Side-chain swaps in an antibody Fv against YgiN

The site on the quinol monooxygenase YgiN from Allokutzneria poses a mixed chemical problem. Arginines and glutamates project from helices and strands, while a neighboring loop offers small hydrophobic patches and exposed backbone. A binder has to pay for stripping water from these polar groups while fitting the uneven surface between them. Every structure and binding effect described here comes from computation, not measurement.

Target sequence, possibly a single domain: MILEVAEILVQPGEEEEFEAAYRVAVTHLLGSAGCHSARLTRGVENPSRFVLFVEWESVQAHTEGFRNSPAFTRWREGIGRFLVGTPRVEHFVPAGE

Starting Fv: VH: QVQLQESGPGLVKPSETLSLTCTVSGGSLSGYYLSWIRQPPGKGLEWIGYILSSGSTRYNPSLRSRVTISVDTSKNQFSLKLSSVTAADTAVYYCARDGIDFFSWSGGFAIWGQGTMVTVSS VL: DIQMTQSPSSLSASVGDRVTITCQASQDIYYYLNWYQQKPGKAPKLLIYDASTLQTGVPSRFSGSGSGTDFTFTISSLQPEDIATYYCQQGDLWPLTFGLGTKVDIK

Numbering runs sequentially along each chain. In the starting model, the heavy chain mainly meets the target's helices, forming salt bridges from heavy D98 to target R76 and from heavy D101 to target R67. The light chain follows target V84 through V89. Each variant is built on and compared with the current lead, initially this starting design.

With heavy S53R, heavy S106D and light Y30L, predicted binding is about preserved. Heavy R53 gives up serine's hydrogen bond to target E77, and heavy D106 only grazes target R67. Light L30 lies against target R88 and E90 but lacks tyrosine's hydrogen bond to the target V89 backbone. Light Y31 and Y32 now bond there, which may compensate. The swaps are not carried forward.

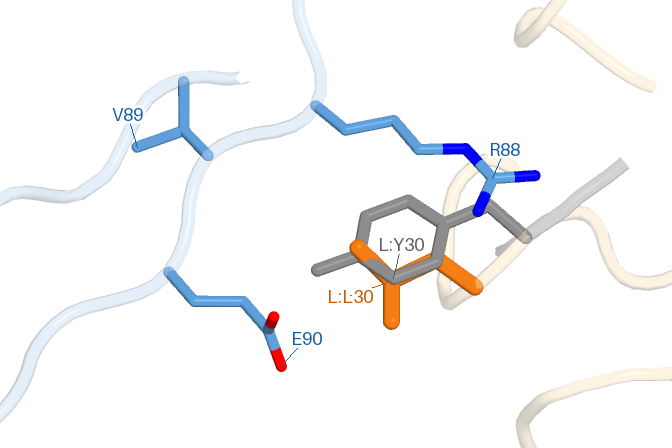
Light Y30L beside target R88, V89 and E90, with the old side chain gray, the new one orange and target residues blue. In every panel, a dashed line is a polar contact in that particular model; the text counts only contacts that most of the models share.

On swapping in light D92Y, modelled binding drops sharply. The aspartate in CDR-L3 forms a salt bridge with target R88 and pairs its backbone with that of target T86. The variant has no reliable pose, but losing the charge and adding a bulky ring plausibly disrupts this arrangement.

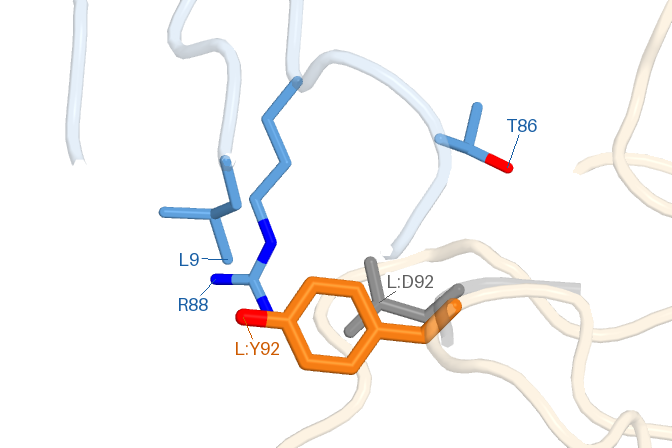
Light D92Y overlaid on the lead's pose, with target L9, T86 and R88.

For heavy G31Y, S54G and W105F together, the predicted effect is strongly unfavorable. In the lead, heavy G31 and S54 make little or no contact, whereas heavy W105 in CDR-H3 rests against target R76, L83, T86 and P87. The tryptophan is the obvious suspect, though three swaps and an uncertain pose leave the cause open.

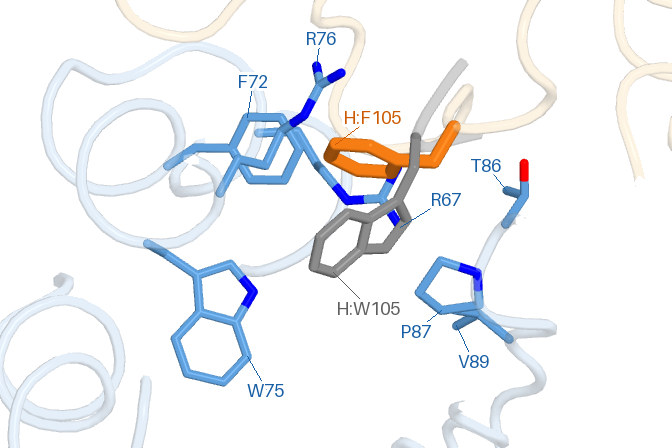
Heavy W105F overlaid on the lead's pose, near target R76, T86 and P87.

Heavy Y50R, heavy S56T and light Y30L move predicted affinity down. Heavy T56 keeps serine's contact with target R81, heavy R50 remains marginal, and light Y31 and Y32 again take over the bond to target V89. However, the salt bridge from light D28 to target R88 disappears, as does the hydrogen bond from heavy R58 to target Q11. These losses may matter, but cannot be assigned to one swap.

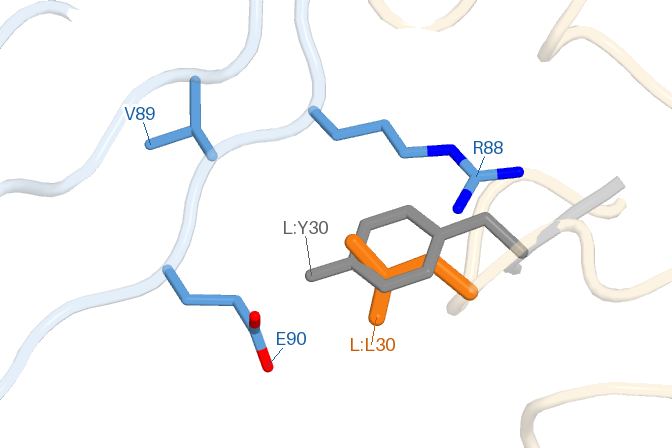
Light Y30L with target R88, V89 and E90.

The heavy W105F variant is predicted to bind far worse. This swap alone is therefore enough to leave the complex without a dependable pose. Phenylalanine's smaller ring probably cannot span target R76, L83, T86 and P87 as the indole does in this lead.

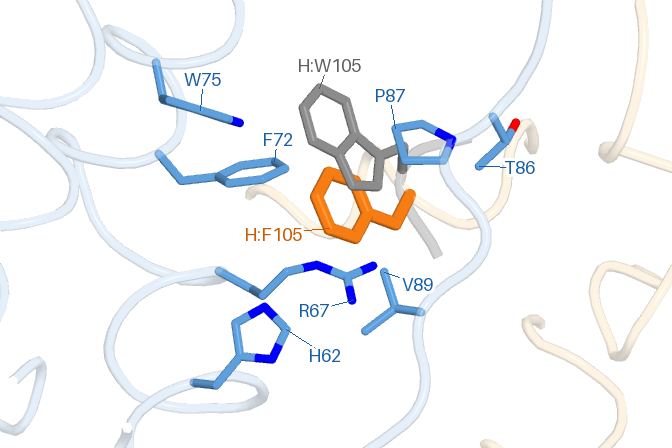
Heavy W105F near target R67, T86 and P87.

When heavy W105F joins light D92F and W94Y, predicted binding is greatly diminished. The swaps remove the heavy-chain indole, the charge facing target R88, and a second indole that covers target V84. The pose is uncertain, and since heavy W105F is already damaging here, the result says little about either light-chain swap.

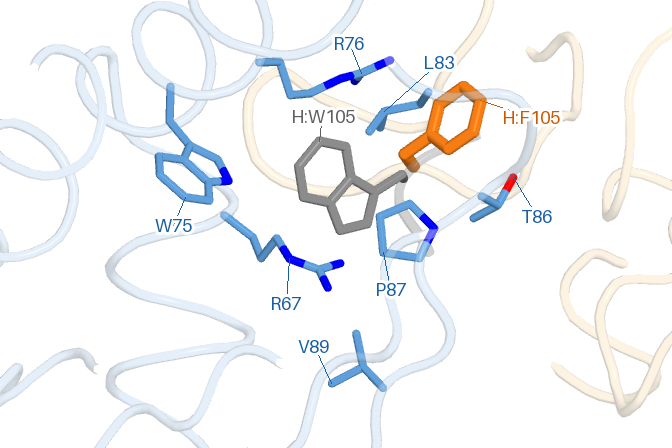
Heavy W105F overlaid on the lead's pose, near target R76, L83, T86 and P87.

With heavy Y50A, binding falls in the model. The tyrosine only brushes target G80, R81 and L83, and alanine makes no lasting contact. As in the variant containing heavy Y50R, heavy R58 trades its bond to target Q11 for one to the target R81 backbone. The ring may thus serve mainly to position its neighbor.

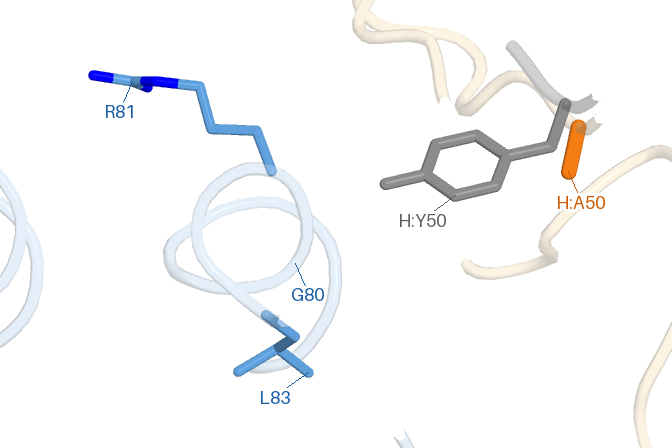
Heavy Y50A with target G80, R81 and L83.

The computed effect of heavy L52I is strongly unfavorable. Leucine in CDR-H2 sits against the target helix at G80 and R81. Isoleucine is similarly hydrophobic but branches closer to the backbone, so shape is the likely issue, although no trustworthy pose is available to confirm it.

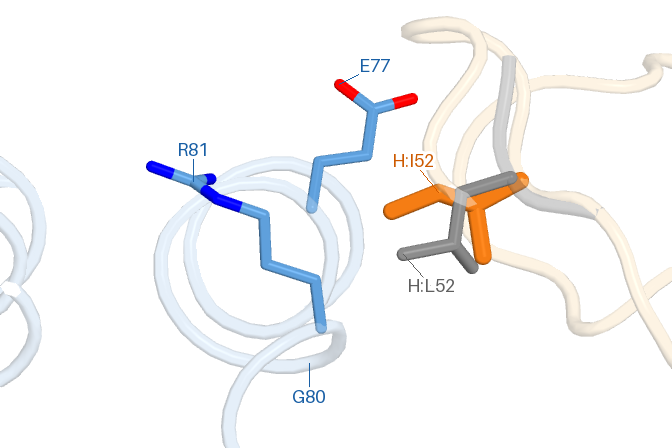
Heavy L52I with target E77, G80 and R81.

Light L93F sends predicted affinity far down. The leucine makes only glancing contact with target L9, V84 and G85, and the variant cannot be placed confidently, so the contacts do not explain the loss. A rigid ring might disturb light D92 and W94 on either side, both of which bond to the target backbone.

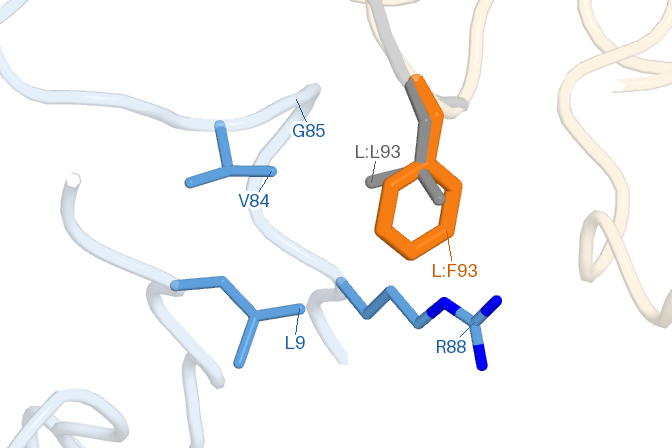
Light L93F with target L9, V84, G85 and R88.

The variant with heavy F102K, heavy S104V and light D92N is expected to bind much worse. It replaces a ring lying on target N68, alters a serine at the fringe of target R67, and neutralizes a partner of target R88. Both charge changes could be unwelcome near arginines, but the pose is unresolved and no swap is isolated.

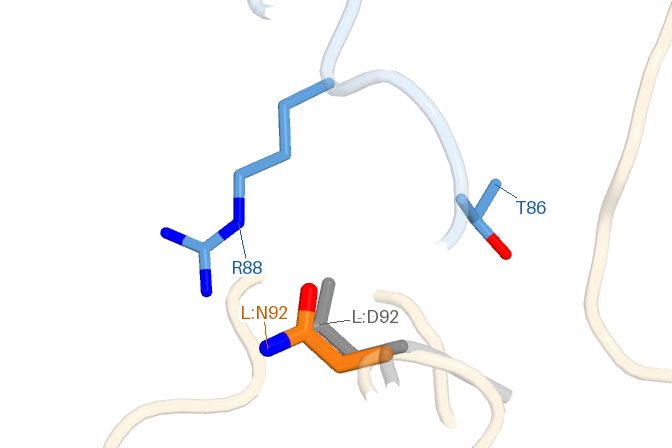
Light D92N overlaid on the lead's pose, with target T86 and R88.

With light D92F alone, predicted binding is severely reduced. Like tyrosine, phenylalanine cannot reproduce the salt bridge to target R88, and it yields no reliable pose. Every variant lacking this aspartate fares badly, consistent with a need for a compact acid.

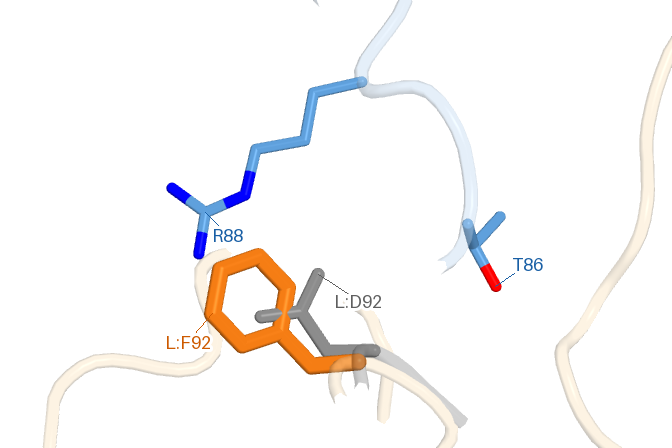
Light D92F overlaid on the lead's pose, with target T86 and R88.

On introducing light D28N, modelled binding drops steeply. This CDR-L1 aspartate is the other acid paired with target R88, to which its backbone also bonds. Asparagine retains nearly the same shape, so charge is the likeliest explanation, though the variant's pose is in doubt.

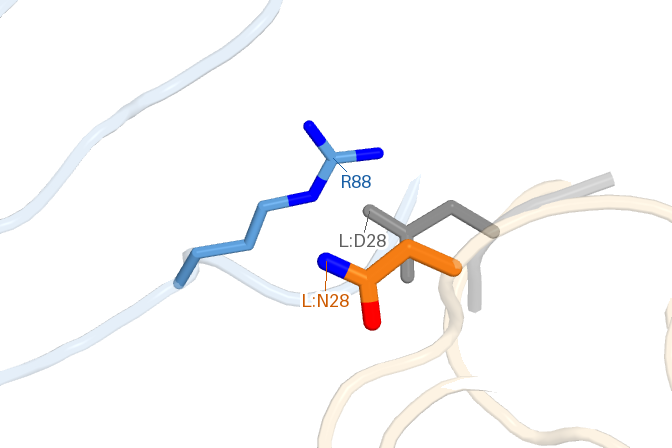
Light D28N with target R88.

For heavy S56E, the predicted effect is unfavorable. Glutamate lies against target R81, as serine does, but forms no salt bridge, and heavy S53 loses its hydrogen bond to target E77. The added charge may pay a cost for shedding water without gaining a partner.

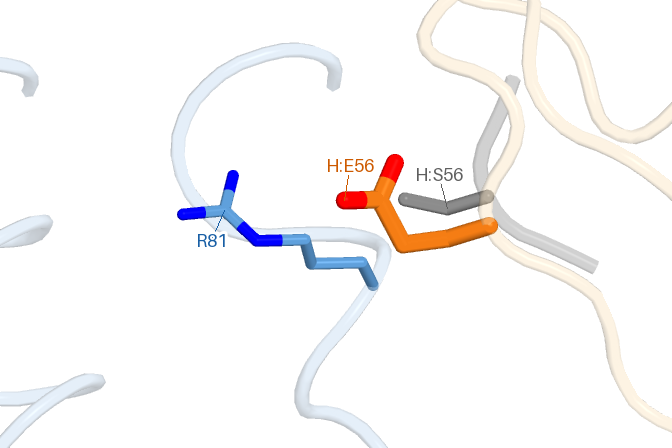
Heavy S56E with target R81.

Heavy S53G takes predicted affinity sharply down. The hydrogen bond to target E77 goes and the pose shifts. Heavy Y33 leaves target R76, while heavy R58 exchanges target Q11 and L83 for E14 and R81. The variant containing heavy S53R loses the same E77 bond at no net cost, so glycine's flexibility may be the larger problem.

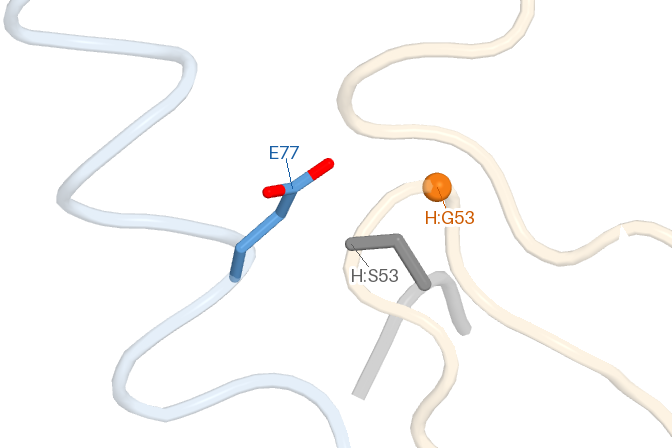
Heavy S53G with target E77.

The heavy S54R variant is predicted to bind far more weakly, and its pose is uncertain. The serine has no persistent target contact, so no lost interaction accounts for the result.

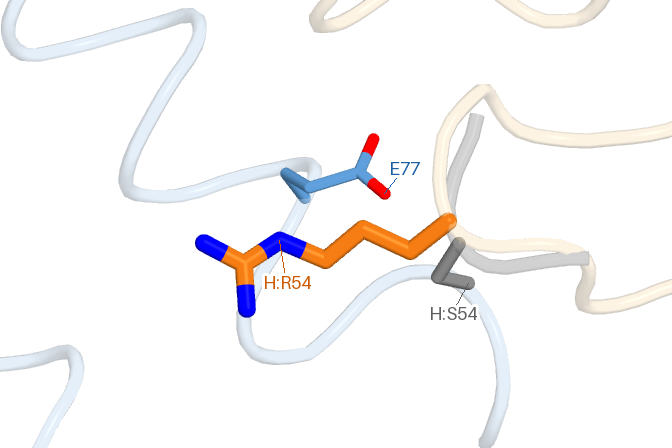
Heavy S54R overlaid on the lead's pose, with target E77.

With heavy G107F, predicted binding is greatly enhanced. Where glycine makes no stable contact, phenylalanine covers target G85 and T86, and its backbone hydrogen-bonds to the latter. Heavy W105 leaves target R76, L83 and T86 and now lies against H62, T63, R67 and V89, while the heavy S104 backbone gains a bond to target R67. The new ring appears to fill space over the target loop and free CDR-H3 to engage the helix. This variant becomes the current lead.

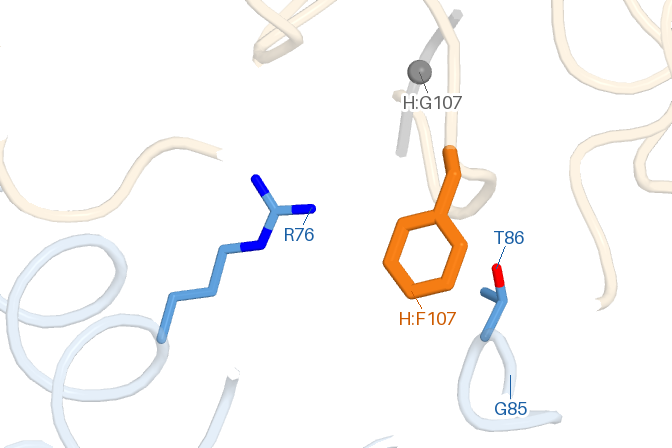
Heavy G107F with target R76, G85 and T86, the earlier binder overlaid on the variant's pose.

On adding heavy I100P, heavy W105F and light L93R, modelled binding rises. Heavy F105 keeps the contacts with target H62, T63 and R67, though not V89. The smaller ring, so costly earlier, is probably tolerated because heavy F107 now covers the target loop. Heavy P100 has no lasting contact and light R93 remains peripheral, so the contacts do not explain the gain. Proline might stiffen CDR-H3, but no swap can be credited individually. All three are carried forward.

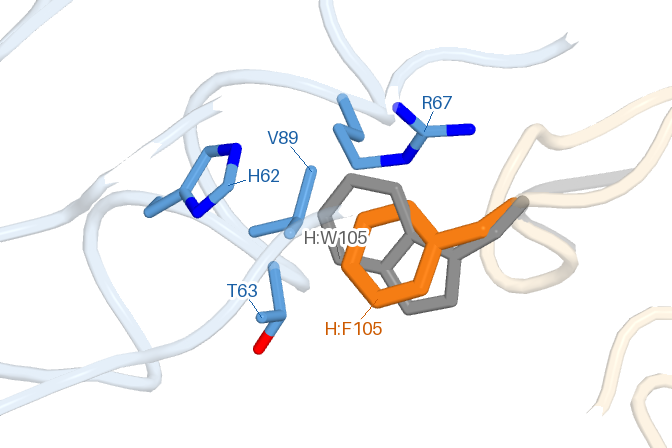
Heavy W105F with target H62, T63, R67 and V89.

The best design overall thus combines heavy I100P, W105F and G107F with light L93R. It has a confidently modelled interface and is predicted to bind far better than the start.

Final Fv: VH: QVQLQESGPGLVKPSETLSLTCTVSGGSLSGYYLSWIRQPPGKGLEWIGYILSSGSTRYNPSLRSRVTISVDTSKNQFSLKLSSVTAADTAVYYCARDGPDFFSFSFGFAIWGQGTMVTVSS VL: DIQMTQSPSSLSASVGDRVTITCQASQDIYYYLNWYQQKPGKAPKLLIYDASTLQTGVPSRFSGSGSGTDFTFTISSLQPEDIATYYCQQGDRWPLTFGLGTKVDIK

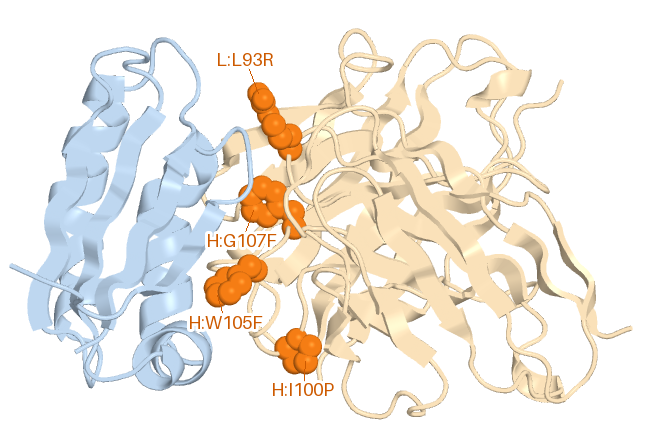
The final complex, with the target pale blue, the binder pale orange and side chains that differ from the start as orange spheres.

For this target, the predictions favor two aspartates, light D28 and D92, around target R88, with heavy D98 pairing with target R76. Along target V84 through V89, they favor backbone hydrogen bonds accompanied by aromatic cover from light Y30, Y32 and W94 and heavy F107, the clearest single gain. Heavy position 105 favors tryptophan in the starting loop but accepts phenylalanine in the remodelled one, where it joins heavy F102 and F103 against target H62 through N68. Near target G80 and R81, the models retain heavy Y33 and prefer tyrosine at heavy 50, leucine at heavy 52 and serine at heavy 56, with heavy R58 reaching target Q11 and L83.

The predictions disfavor neutralizing either acid at target R88, placing phenylalanine at light 93, or introducing isoleucine at heavy 52, glycine at heavy 53 or arginine at heavy 54. They also caution against relying on a nearby opposite charge to form a salt bridge, as at heavy 56.